# A minibinder against a DUF7572 domain-containing protein

The target is a DUF7572 domain-containing protein.

Target sequence: MAYAELLDTDMSTWCPITLHYKVTDGDQVSYLAVTRVSFVTATGRVEAFACDETGLATSLAPVWAIDGDVGHNDALVAAGYTVS

Starting binder: GRRMLVLVRIIFLLKSGRIVERDYVDDTDVEKLSEDTFRVTIPARKIEIIFTRDDDDKFYPIYSKATYDGEPDVEVIGFGAIPVRQ

The structures and binding changes for each variant are computed predictions, not measurements.

## The binder's sheet

Carrying Phe51Leu, the binder forms a far stronger predicted interaction with the target than the starting design does. Neither side chain at this fourth-strand position keeps a target contact, so direct contacts do not explain the gain. Elsewhere, binder Arg2 engages target Trp14, and binder Met4 moves from target Leu56 to Met11, suggesting an indirect adjustment of the fold. This variant becomes the parent sequence, on which further mutations are made.

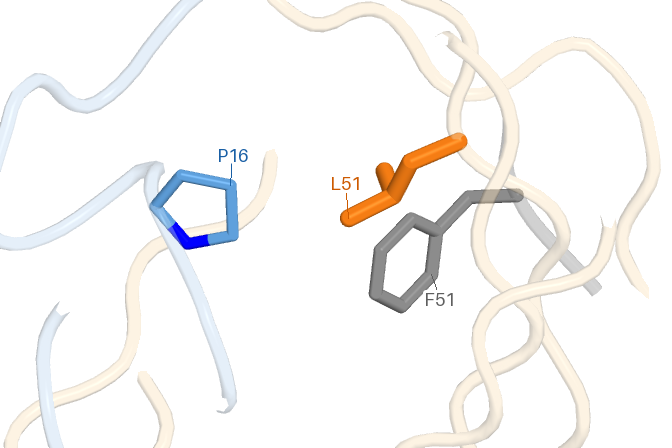
Phe51Leu is shown with target Pro16, the old side chain in gray, the new in orange and the target in blue. Dashes in these pictures mark polar contacts in a single prediction; the text counts only contacts that most of the models share.

Variant Arg9Val shows a predicted loss in affinity. On the binder's first strand, arginine forms a salt bridge with target Glu47, despite lying near the like-charged target Arg45. Valine gives up that bridge and only grazes target Val37 and Arg45, probably a poor exchange in such charged surroundings. The parent sequence stands.

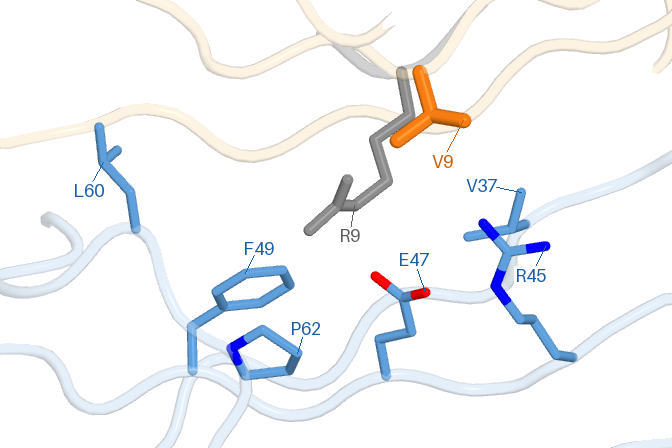
Arg9Val is shown with target Val37, Arg45, Glu47 and Phe49.

The next step is Arg9Thr/Ile82Val, and predicted binding improves. Threonine also loses the bridge to target Glu47 and makes little contact, but it stays polar while removing the charge beside target Arg45. On the sixth strand, binder residue 82 still rests against target Phe49 and exchanges target Thr35 for Thr18. The credit cannot be divided between the mutations, and both enter the parent sequence.

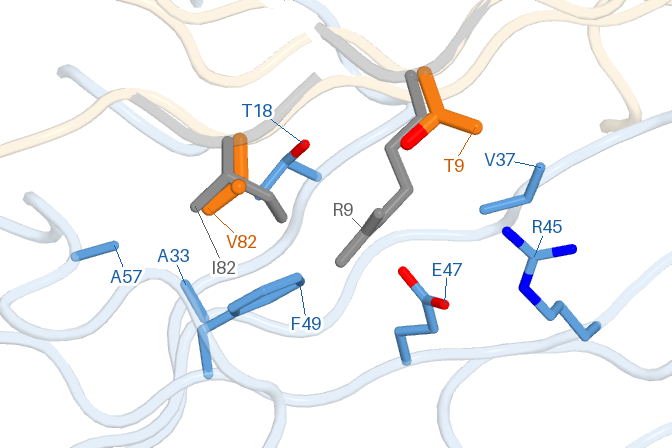
Arg9Thr/Ile82Val is shown with target Thr18, Val37, Arg45, Glu47 and Phe49.

With Thr9Val, the modelled interaction is far weaker than that of the parent sequence. Replacing the hydroxyl with a methyl brings the side chain against target Val37, Glu47 and Phe49, but the binder shifts, and its Glu21 loses a salt bridge to target Arg45. Valine has now lost to both arginine and threonine, which suggests that this site prefers a polar group. Thr9 stays.

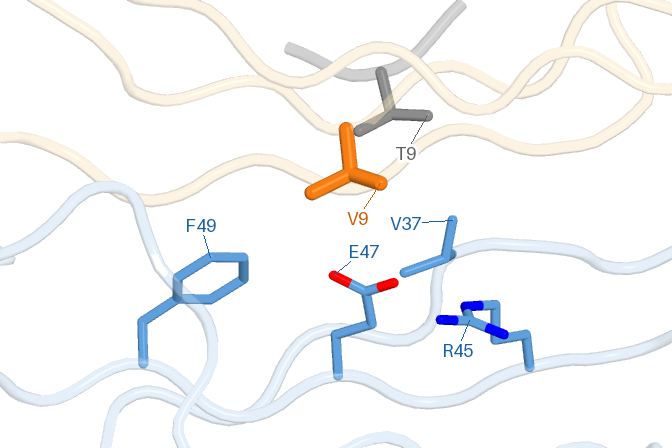
Thr9Val is shown with target Val37, Arg45, Glu47 and Phe49.

## The target's Trp14 loop and nearby strands

Variant Gly80Tyr brings a large loss in computed affinity. The glycine, on the binder's sixth strand, lightly touches target Ile17, Arg36 and Val37. Tyrosine lies against target Thr35, Val37 and Glu47 and hydrogen-bonds to Arg45 and Glu47, while binder Asp56 loses its salt bridge to target Arg36. Making room for the ring may cost more than its contacts return, and glycine is kept.

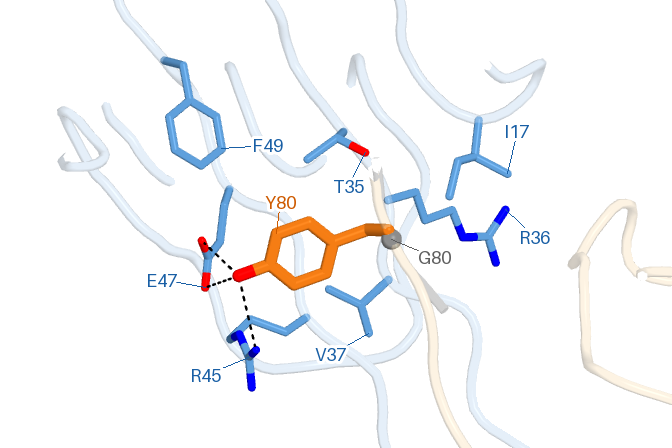
Gly80Tyr is shown with target Thr35, Arg36, Val37, Arg45 and Glu47.

When the mutation is Phe38Tyr, predicted binding holds. Phenylalanine on the binder's third strand leans on target Pro16, whereas tyrosine only brushes target Thr13, Cys15 and Pro16. The added hydroxyl appears to find no steady partner in this loop, and the mutation is not carried forward.

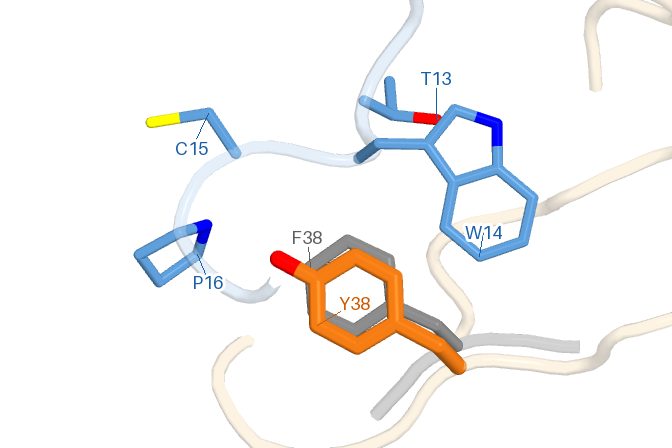
Phe38Tyr is shown with target Thr13, Trp14, Cys15 and Pro16.

Carrying Val6Ile/Pro61Phe, the binder is expected to bind far more weakly than the parent sequence. Its first-strand residue 6 moves from target Trp14 to Cys15, and its fifth-strand residue 61 goes from skimming target Val40 to covering Phe39 and Val40. Binder Ile11 meanwhile loses target Phe39, and binder Asp56 its backbone hydrogen bond to target Arg36. Either enlargement could be disturbing the fit, and neither is kept.

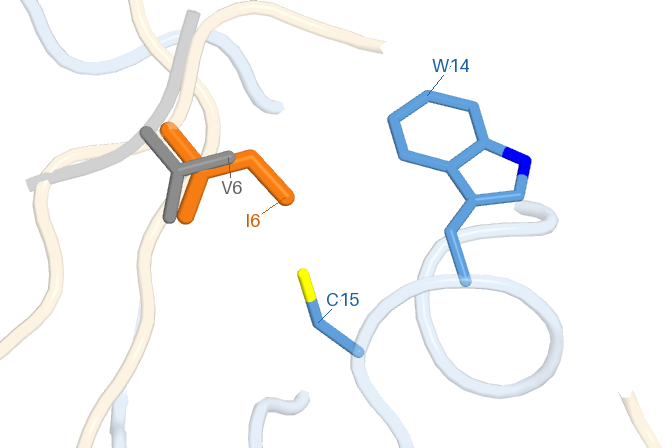
Val6Ile is shown with target Trp14 and Cys15.

## The surface around target Phe39 and Arg45

Variant Ile11Leu shows essentially no change in predicted affinity. Both isomers reach target Phe39 from the binder's first strand, so this aromatic ring seems to accept either aliphatic shape. The parent sequence retains isoleucine.

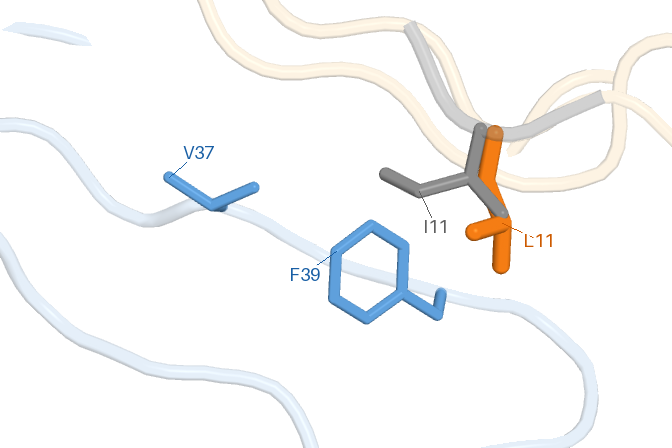
Ile11Leu is shown with target Val37 and Phe39.

The following step is Glu21Trp, and modelled binding worsens. Glutamate on the binder's second strand pairs with target Arg45, while tryptophan spreads over target Val37, Phe39 and Arg45. The broader packing apparently fails to repay the lost salt bridge, and Glu21 stays.

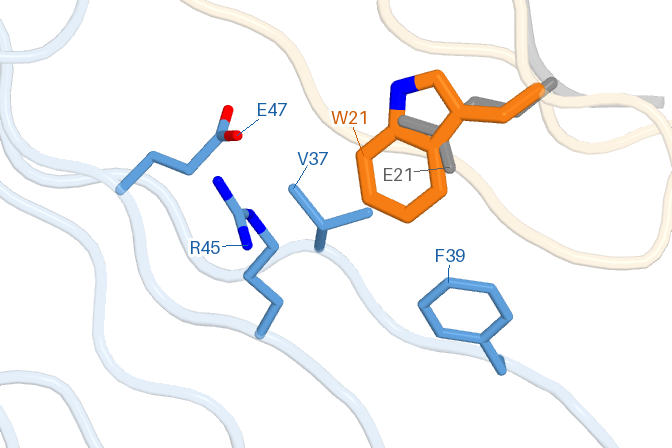
Glu21Trp is shown with target Val37, Phe39, Arg45 and Glu47.

## The binder's tail and third strand

With Val84Ser/Arg85Gln, the predicted interaction is far weaker than that of the parent sequence. Serine loosens the hydrophobic contact that valine makes with target Leu60. Glutamine preserves the backbone pairing with target Ala57 and meets target Leu56, but reduces the salt bridge with target Asp52 to a hydrogen bond. Either loss could be responsible, and the pair is set aside.

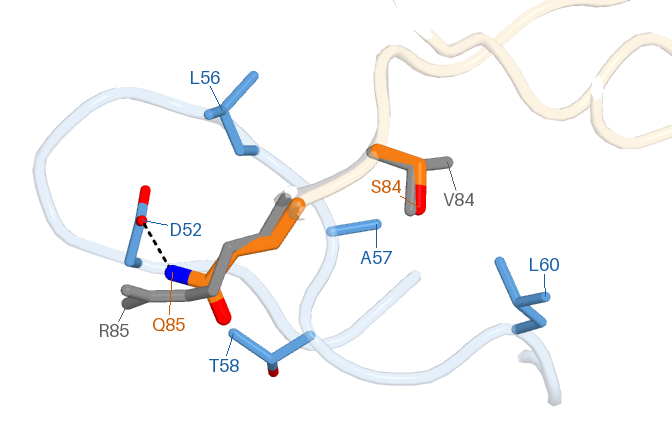
Val84Ser/Arg85Gln is shown with target Asp52, Leu56, Ala57 and Leu60.

Variant Phe38Lys gives a gain in computed affinity. In place of the ring's contact with target Pro16, lysine hydrogen-bonds to the backbone of target Thr13 and Cys15 and lies along target Ile17. An amine on a flexible chain can reach a loop's exposed carbonyls, which plausibly explains its advantage over both phenylalanine and tyrosine. Lys38 joins the parent sequence.

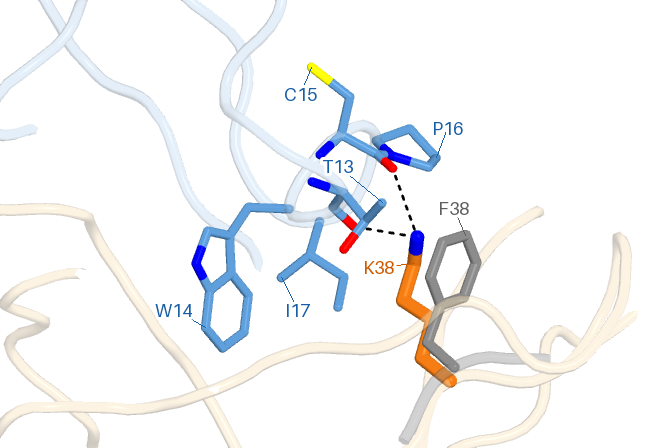
Phe38Lys is shown with target Thr13, Cys15, Pro16 and Ile17.

For Arg85Lys, predicted binding holds. Lysine maintains both the salt bridge to target Asp52 and the backbone bond to target Ala57, and it rests against target Leu56 and Thr58. Either positive side chain appears to serve the binder's tail, and the parent sequence keeps arginine.

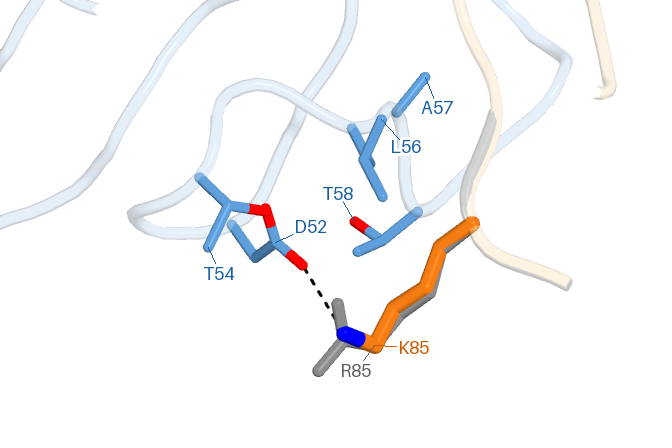
Arg85Lys is shown with target Asp52, Leu56, Ala57 and Thr58.

## The paired strands and their flanks

Carrying Phe79Leu, the binder forms a far weaker modelled interaction than the parent sequence. Both sixth-strand residues contact target Trp14, but leucine also meets target Phe39, and the backbone partner changes from target Ser38 to Val37. The binder shifts, separating its Ile11 from target Phe39 and its Glu21 from target Arg45. The aromatic ring may help hold the strands in register, and it is retained.

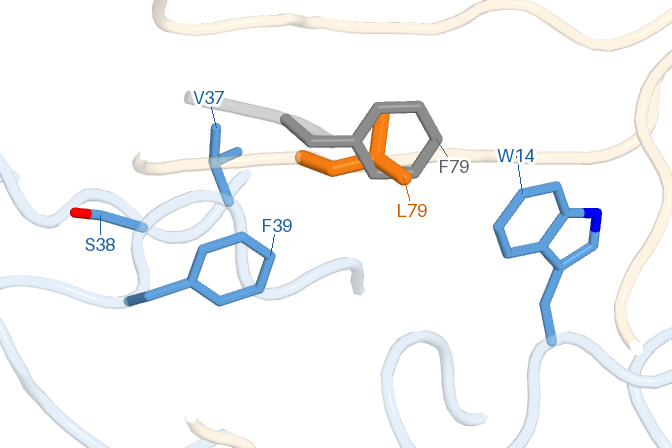
Phe79Leu is shown with target Trp14, Val37, Ser38 and Phe39.

Variant Phe59Asn shows a large loss in expected affinity. Phenylalanine on the binder's fifth strand covers target Pro16 and Ile17, whereas the smaller, polar asparagine finds no lasting contact. The binder again moves and loses the bridge to target Arg45. Phe59 probably acts as a hydrophobic anchor, and it stays.

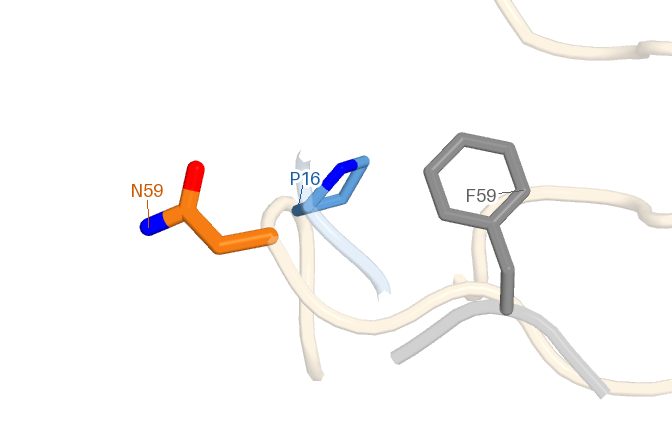
Phe59Asn is shown with target Pro16, the old binder laid onto the new pose.

When the step is Gly80Gln, predicted binding worsens sharply. Where glycine only skims target Arg36 and Val37, glutamine hydrogen-bonds to target Glu47. The binder is displaced, however, and its Val6 and Leu7 leave target Trp14 and Phe49, respectively. As with tyrosine, a new bond accompanies a poorer result, suggesting too little room for a large side chain. Glycine remains.

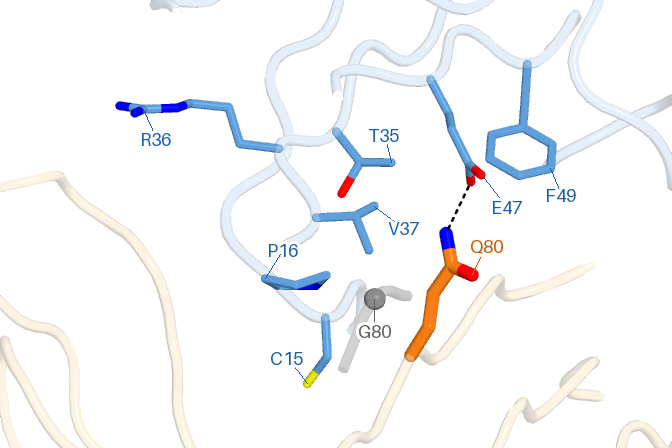
Gly80Gln is shown with target Arg36, Val37, Glu47 and Phe49.

Carrying Glu21Trp, now alongside Lys38, the binder has a far weaker computed interaction than the parent sequence. The salt bridge to target Arg45 is again lost, and this time tryptophan makes no stable contact. In the shifted pose, binder Arg22 pairs with target Glu47 but approaches the like-charged target Arg45. Both tests suggest that the glutamate's charge pairing matters, and the mutation is dropped.

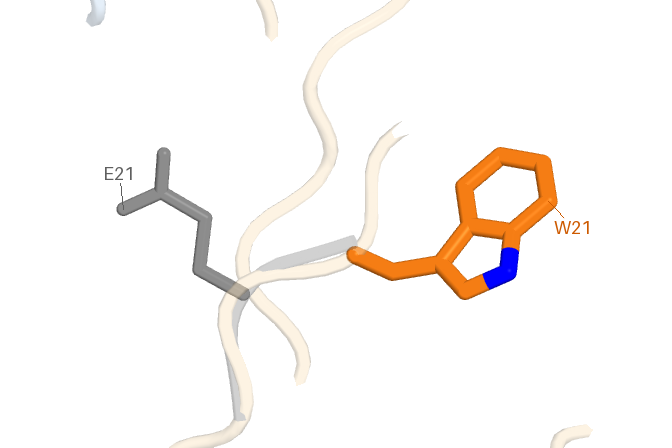
Glu21Trp is shown with the old binder laid onto the new pose and no target residue near enough to draw.

## The interface as a whole

The best design of the series is Arg9Thr/Phe38Lys/Phe51Leu/Ile82Val, with far better predicted binding than the start.

Final binder: GRRMLVLVTIIFLLKSGRIVERDYVDDTDVEKLSEDTKRVTIPARKIEIILTRDDDDKFYPIYSKATYDGEPDVEVIGFGAVPVRQ

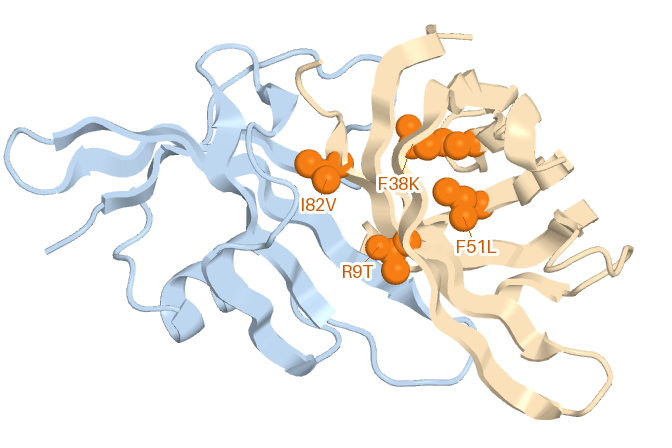
The final complex is shown with the target in pale blue, the binder in pale orange and the side chains that differ from the start as orange spheres.

The predictions favor a binder that pairs backbone to backbone with this target: binder Ile77 and Phe79 with target Val40 and Ser38, and binder Pro83 and Arg85 with target Ala57. Around this pairing they favor hydrophobic cover, with binder Phe79 on target Trp14, binder Phe59 on target Pro16 and Ile17, and isoleucine or leucine at binder position 11 on target Phe39. Binder Val82 and Val84 extend that cover to target Phe49 and Leu60.

The favored polar groups have specific partners: glutamate at binder position 21 for target Arg45, lysine at 38 for the backbone of the target's Trp14 loop, and arginine or lysine at 85 for target Asp52. Threonine is preferred to valine at binder position 9, and leucine to phenylalanine at 51, though neither makes much contact.

The predictions disfavor large side chains at binder Gly80, smaller replacements for the phenylalanines at 59 and 79, and the joint enlargement of positions 6 and 61. Added contacts tend not to help when they cost an existing salt bridge or move the binder out of place.